Improving a nanobody against a branched-chain amino acid aminotransferase

The target is a branched-chain amino acid aminotransferase from Campylobacterota.

Target sequence: MHPASPLLLETIKIEEGEVFNLPYHQARLDHSRSTLFNAEDPLSLSKIIEAPQKGLYRCRILYDTQLHSIEYIPYVPKKITTLRIIPSNIEYAHKYADREAFDTLLRMNSNVDEIIIEKEGLLTDTTISNIAFYDGGKWVTPVKPLLQGTMRSKLIDEGFLATADITKEALHKYTHVALINAMIGFKILNHYDIRT

Starting nanobody: EVQLQASGGGFVQPGGSLRLSCAASGSKISFFSVGWFRQAPGKEREFVSAIRSSGGGKSYYADSVKGRFTISRDNSKNTVYLQMNSLRAEDTATYYCAPYPWDREEGGYPYWGQGTQVTVSS

Predicted starting complex, target first:
Amino acid sequence: MHPASPLLLETIKIEEGEVFNLPYHQARLDHSRSTLFNAEDPLSLSKIIEAPQKGLYRCRILYDTQLHSIEYIPYVPKKITTLRIIPSNIEYAHKYADREAFDTLLRMNSNVDEIIIEKEGLLTDTTISNIAFYDGGKWVTPVKPLLQGTMRSKLIDEGFLATADITKEALHKYTHVALINAMIGFKILNHYDIRT
Amino acid sequence: EVQLQASGGGFVQPGGSLRLSCAASGSKISFFSVGWFRQAPGKEREFVSAIRSSGGGKSYYADSVKGRFTISRDNSKNTVYLQMNSLRAEDTATYYCAPYPWDREEGGYPYWGQGTQVTVSS
């Protein structure tokens, strides 16, 4: 494997000029730059974002030790109904711009809309989101996700999500599933089919 | 609502030229990079060309079209163009424009329109 520094993404919701959850995105960027690059000089998102005032955008920020690009991409969410649980050893503790490992798993499972990655017997994330399940009293998200999502972090801080280890065998104990990411927020799936 | 609409296709003889337009509505084309893609029947969609939103509008081309196609951006008309010269039968496809890079990050759907048909035949 090559020693080149990885490129990272922040994907920030901008809707009608409002920049969502910026402190969480700033914290993740700071953590990743410190951990991966030992970069402690500030890179302030509030100073580089020039929010479009109308519409819904995916603000895509590519960075490593410095800013590489910022773009405001119109966002239309894709409907997700079918998911398959796939065992994998993928590491995605930082939001790498290189998503080839996810793309490969999706190509191998082209008959479903998304996959749920199972790591060491425990459910983690989809390729685009954290997940949560409803047990009849509370929403529970995997305690060990692939990625510490910004919306997941916010919902945990607010007391909305509890954490637990979740196995595919225990899924019958839950009645609902939600996908969680910066663009969709907390999205309960009205119609879904989870396959093993 | 934001749309990217490809237009300007048609029927043309080999060696001919066409100019495709990718017009944005509901957003400024200057906000993002734009790519042109094409898909022939029975084949997978392939990259044709892209133009950056920044960096002086740097342009990229697939090897199969390099030297024959030119991408350009006119922010005042909110439009990206693809000038296609020296057209060949293998350029026959439906052409689409979309934000670039096109990916599934955050579950987004980058497709913004029906595309425009280009048919190159004698």

All structures and binding effects described here are computed, not measured.

The first candidate makes two substitutions, F to M at position 31 in CDR1 and G to R at position 107 in CDR3, numbering sequentially along the chain. Against the starting design, it is predicted to lose heavily on affinity. Binder F31 rests against target P52, Y57 and Y72 and shares a backbone hydrogen bond with Y72, while binder G107 shares one with target K78. The candidate yields no reliable pose, so neither substitution can be singled out. The starting design remains the current lead.

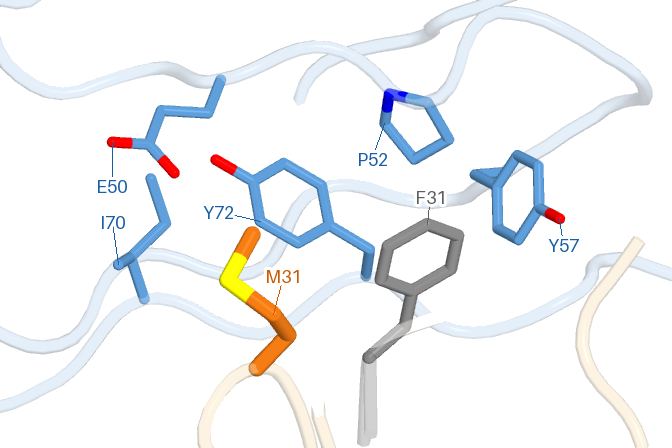
F to M at position 31 near target P52, Y57 and Y72, with the old side chain in gray, the new one in orange and target residues in blue. Dashes in these pictures mark polar contacts in a single prediction; the text follows the consensus of the predictions, so the two can differ.

With G to E at position 108 in CDR3, the predicted affinity improves. The glycine only grazes target Y75 and V76, whereas the glutamate pairs its backbone with target V76 and lies against K78. A residue less flexible than glycine may steady this stretch, and an acid suits the nearby lysine. Elsewhere, binder W102 gains contacts with target R60 and E71, while binder P99, P101 and E105 lose some packing. This candidate becomes the current lead.

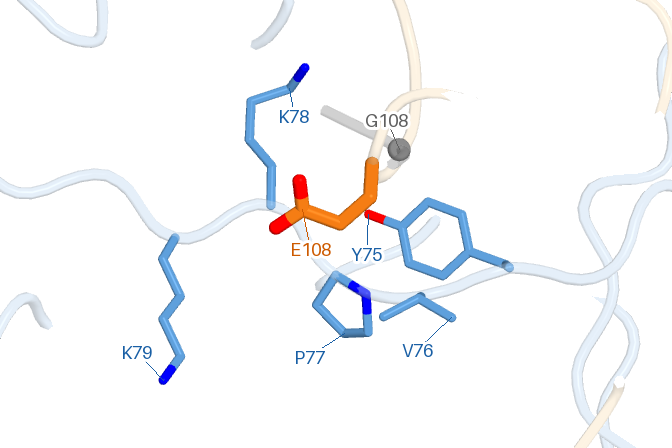
G to E at position 108, with target Y75, V76 and K78.

Changing F to Y at position 31 and E to D at position 105 in CDR3 is predicted to help binding. Binder Y31 keeps the contacts of the phenylalanine. Binder D105 keeps the glutamate's hydrogen bond to target T11 and its salt bridges with R58 and K95, turns a packing contact with target R99 into another salt bridge, and touches L9. Binder E106 gains hydrogen bonds to the backbone of target A182 and M183, though binder W102 loses its packing against target E71. The shorter acid plausibly fits this basic cluster better, but the substitutions are not tested separately. Both are carried forward.

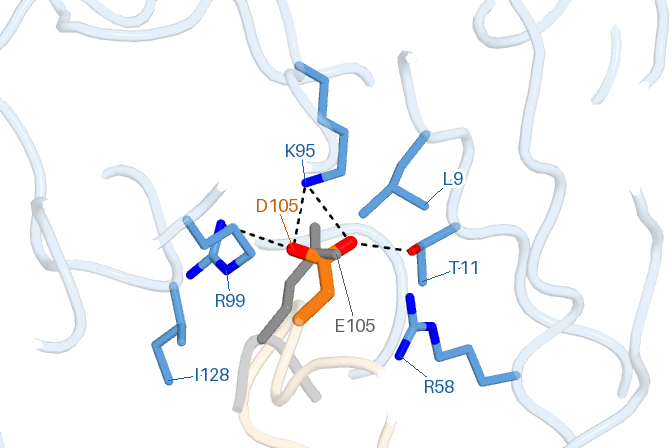
E to D at position 105, among target L9, T11, R58, K95 and R99.

Next come F to E at position 32 in CDR1 and W to V at position 102 in CDR3. The predicted outcome is a large loss of affinity. In the current lead, F32 covers target I73 and P74, and W102 leans on target R60 and hydrogen bonds to E71. No dependable pose emerges for the candidate. Placing a charge on a nonpolar patch could be costly, as could removing the tryptophan ring. Neither substitution is kept.

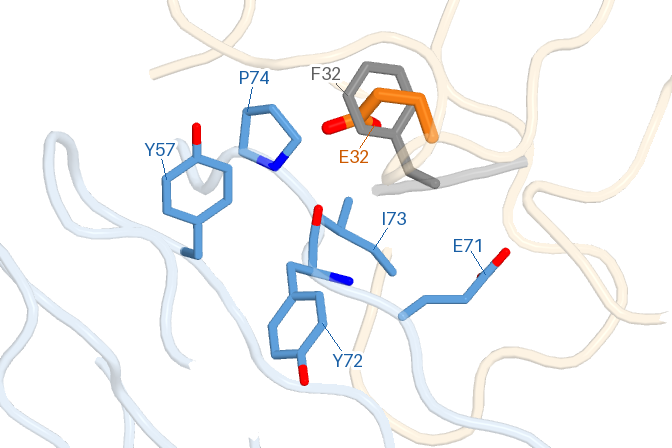
F to E at position 32, overlaid on the current lead's pose beside target I73 and P74.

S to T at position 27 in CDR1, together with Y to T at position 109 in CDR3, seems to help binding in the model. Binder T27 preserves the serine's hydrogen bond to target Y57. Binder T109 retains the backbone pairing with target V76, trades the tyrosine's packing on V76 for packing on K78, and adds a side-chain hydrogen bond to the V76 backbone. A hydroxyl close to the main chain may reinforce the pairing, although either substitution could contribute. Both enter the current lead.

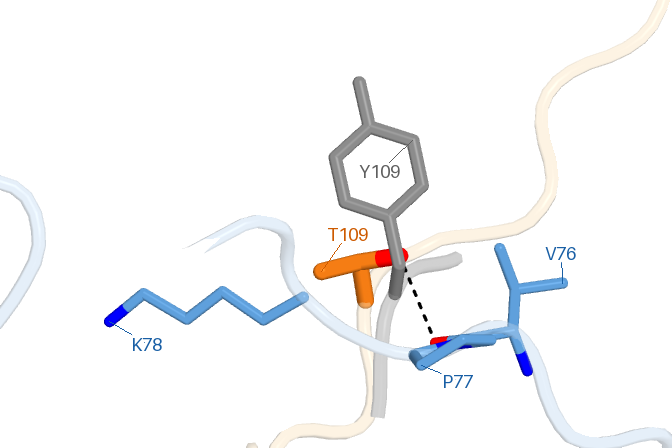
Y to T at position 109, alongside target V76, P77 and K78.

Against the current lead, a candidate with F to L at position 32 and Y to D at position 111 in CDR3 loses by a wide margin on predicted affinity. Binder F32 sits on target I73 and P74, and binder Y111 on target V76. The candidate cannot be placed with confidence, so its contacts are unknown. These nonpolar surfaces may need the broad cover of an aromatic ring at one or both positions. The lead is unchanged.

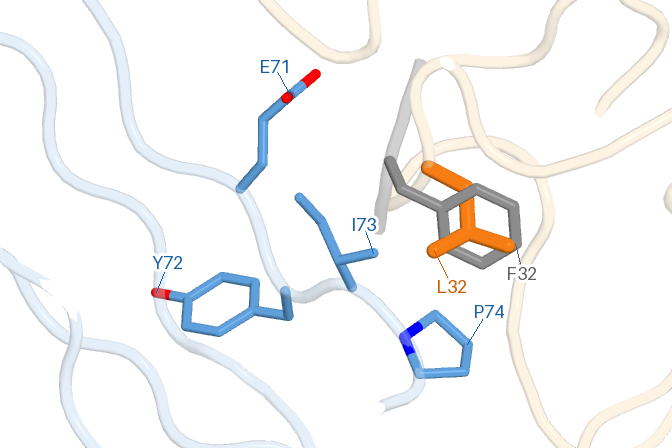
F to L at position 32, overlaid on the current lead's pose near target Y72, I73 and P74.

With Y to L at position 31 and P to Y at position 99 in CDR3, the computed affinity declines sharply. Binder Y31 nestles among target P52, Y57 and Y72, while binder P99 only brushes target I73 and P74. Again there is no trustworthy pose. Leucine may fill the ring's site poorly, or losing proline may reshape CDR3. Both substitutions are dropped.

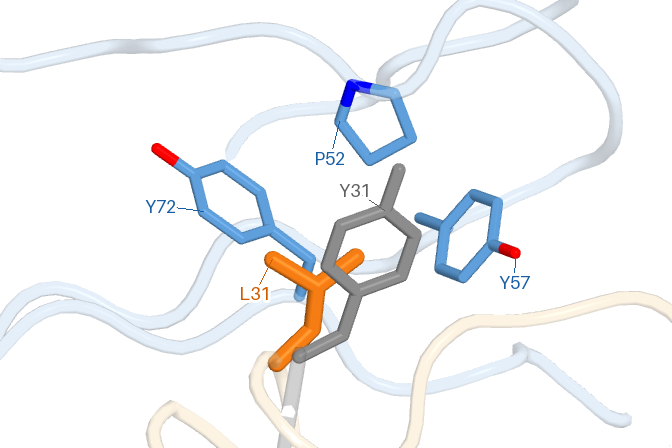
Y to L at position 31, overlaid on the current lead's pose with target P52, Y57 and Y72.

Changing S to R at position 33 in CDR1 and E to Q at position 106 in CDR3 is expected to hurt binding badly. Binder R33 replaces the serine's side-chain hydrogen bond to target E71 with a salt bridge, but brings its positive charge close to target R60. Binder Q106 retains many of the glutamate's contacts, yet loses the salt bridge with target K95 and the hydrogen bond to N181. Either the repulsion or the missing charge could explain the result. Neither substitution is retained.

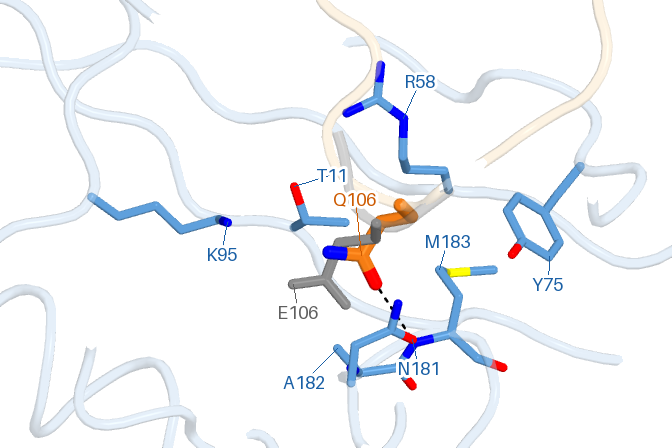
E to Q at position 106, among target T11, Y75, K95, N181 and M183.

The next candidate has Y to V at position 100 and D to L at position 105, both in CDR3. The predicted outcome is a loss of affinity. Position 100 hardly reaches target E71 with either residue. Binder L105 makes no lasting contact, giving up the aspartate's bonds to target T11, R58, K95 and R99. The pose shifts, bringing binder W102 against target L62 and S69, and binder D103 loses its salt bridge with target R58. The missing acid is a plausible cause, though it is not isolated. The current lead stays.

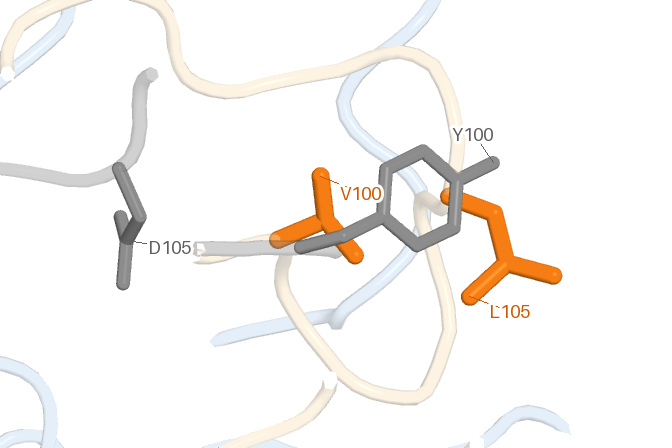
D to L at position 105 and Y to V at position 100, with the old binder overlaid on the new pose.

Y to P at position 100, paired with P to F at position 101, seems to hurt modelled binding. Position 100 loses its faint contact with target E71. Binder P101 rests on target R60, whereas F101 only skims target I73. New packing appears elsewhere, including binder D103 against target R60, so the contacts give no clear explanation. Moving the proline may alter the loop's shape. The candidate is set aside.

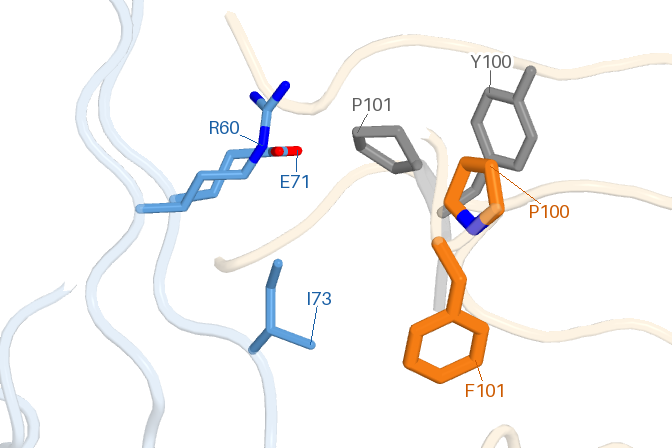
P to F at position 101 and Y to P at position 100, with target R60, E71 and I73.

Against the current lead, Y to E at position 100 alone loses heavily on predicted affinity. Both residues scarcely meet target E71, but other contacts change. Binder D105 loses its salt bridge with target R99, binder E106 loses its hydrogen bond to target M183, and binder R104 approaches the like charge of target K78. The tyrosine may support the loop's conformation, which would also fit the results with valine and proline. Y100 stays.

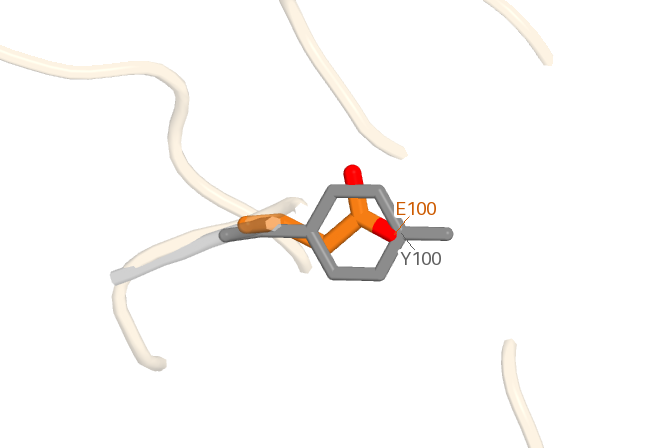
Y to E at position 100, with no target residue near enough to be shown.

With P to Y at position 101, the predicted affinity holds about steady. Packing moves from target R60 to I73, and the backbone of binder D103 gains a hydrogen bond to target R58. The exchange appears roughly even, suggesting that proline is not essential here. The current lead keeps P101.

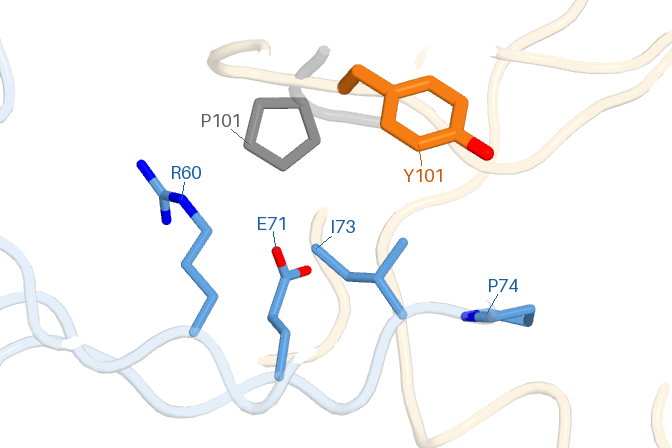
P to Y at position 101, near target R60, E71, I73 and P74.

Changing G to E at position 107 is predicted to hurt binding severely. The glycine's backbone pairing with target K78 gives way to a backbone hydrogen bond to target Y75. Binder D105 loses its hydrogen bond to target T11, and binder E106 loses those to target Y75 and A182. Glycine probably permits a turn that seats both acids, consistent with the earlier loss for the candidate carrying arginine here. G107 is retained.

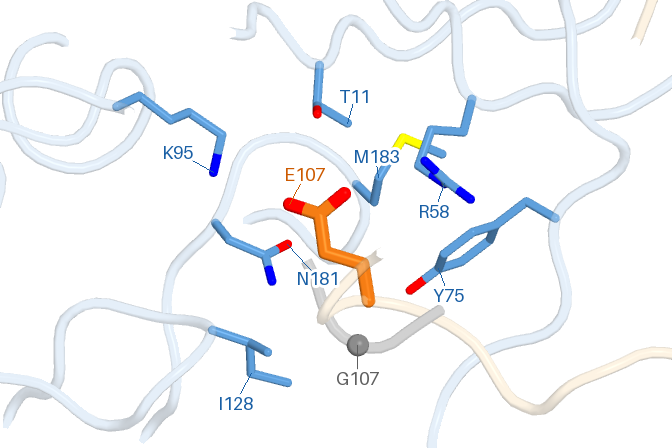
G to E at position 107, with target T11, R58, Y75, K95 and N181.

For D to L at position 103 in CDR3, the predicted outcome is a large loss of affinity. The aspartate forms salt bridges with target R58 and R60. Leucine instead touches target L62 and A97 and hydrogen bonds through its backbone to R60. Binder R104 gains a salt bridge with the target's own D103, but binder D105 loses those with target K95 and R99. Nonpolar packing appears to be a poor replacement for this charged network. The substitution is dropped.

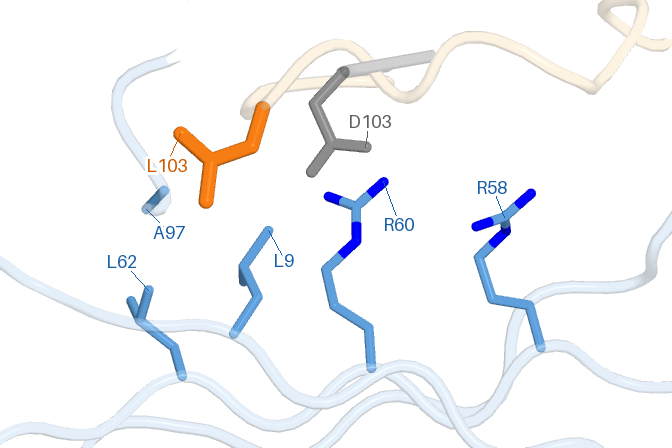
D to L at binder position 103, among target R58, R60, L62 and A97.

S to F at position 33, combined with P to Y at position 101, seems to hurt modelled binding greatly. Binder F33 presses against target E71 and keeps its backbone hydrogen bond, but the bond from the serine hydroxyl disappears, as does packing by binder S53 in CDR2. Binder Y101 lies against target R60, as the proline does. Since Y101 alone is about neutral, F33 is the likelier cause, perhaps through crowding. Neither substitution is kept.

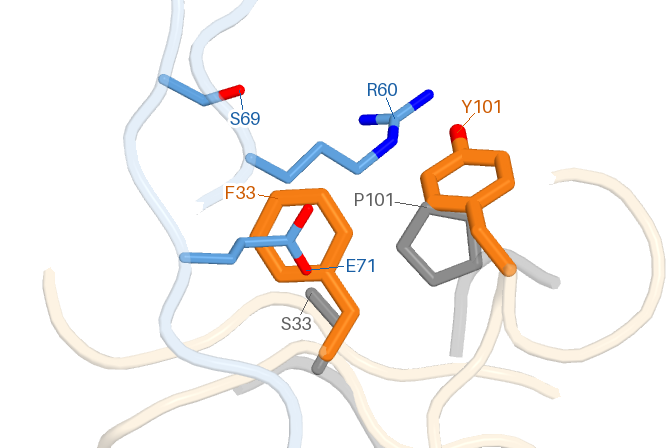
P to Y at position 101 and S to F at position 33, with target R60, S69 and E71.

The best design overall carries S to T at position 27, F to Y at 31, E to D at 105, G to E at 108 and Y to T at 109. It is predicted to bind far better than the starting nanobody, and its interface is modelled with confidence.

Final nanobody: EVQLQASGGGFVQPGGSLRLSCAASGTKISYFSVGWFRQAPGKEREFVSAIRSSGGGKSYYADSVKGRFTISRDNSKNTVYLQMNSLRAEDTATYYCAPYPWDRDEGETPYWGQGTQVTVSS

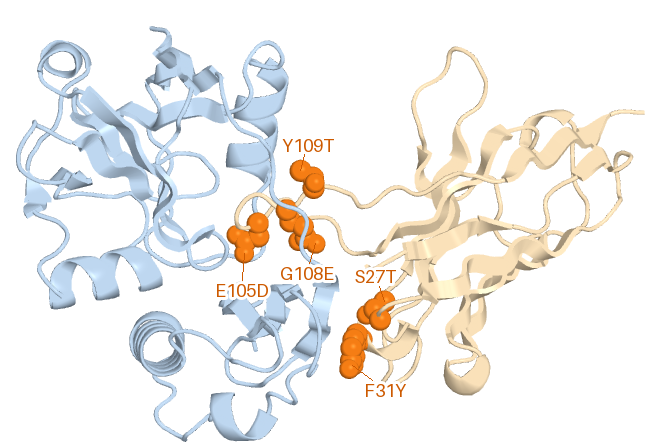
The whole final complex, with the target in pale blue, the binder in pale orange and the substituted side chains as orange spheres.

Against this target, the predictions favor an acidic CDR3. Binder D103, D105 and E106 engage the basic cluster of target R58, R60, K95 and R99, and in the final design binder E108 also forms a salt bridge with R58. Glycine at binder position 107 and threonine at 109 pair with the backbone of target K78 and V76, respectively.

The favored designs also keep aromatic rings at binder positions 31, 32 and 111, covering target P52, Y57, Y72, I73, P74 and V76. Small hydroxyl side chains at binder positions 27, 33 and 53 hydrogen bond to target Y57 and E71. Binder Y100 is worth preserving despite its minimal contact, while position 101 accepts proline or tyrosine. The predictions argue against removing the CDR3 acids, adding bulk at 33 or 107, and replacing the aromatic rings with aliphatic or charged side chains, although several of these warnings rest on paired substitutions.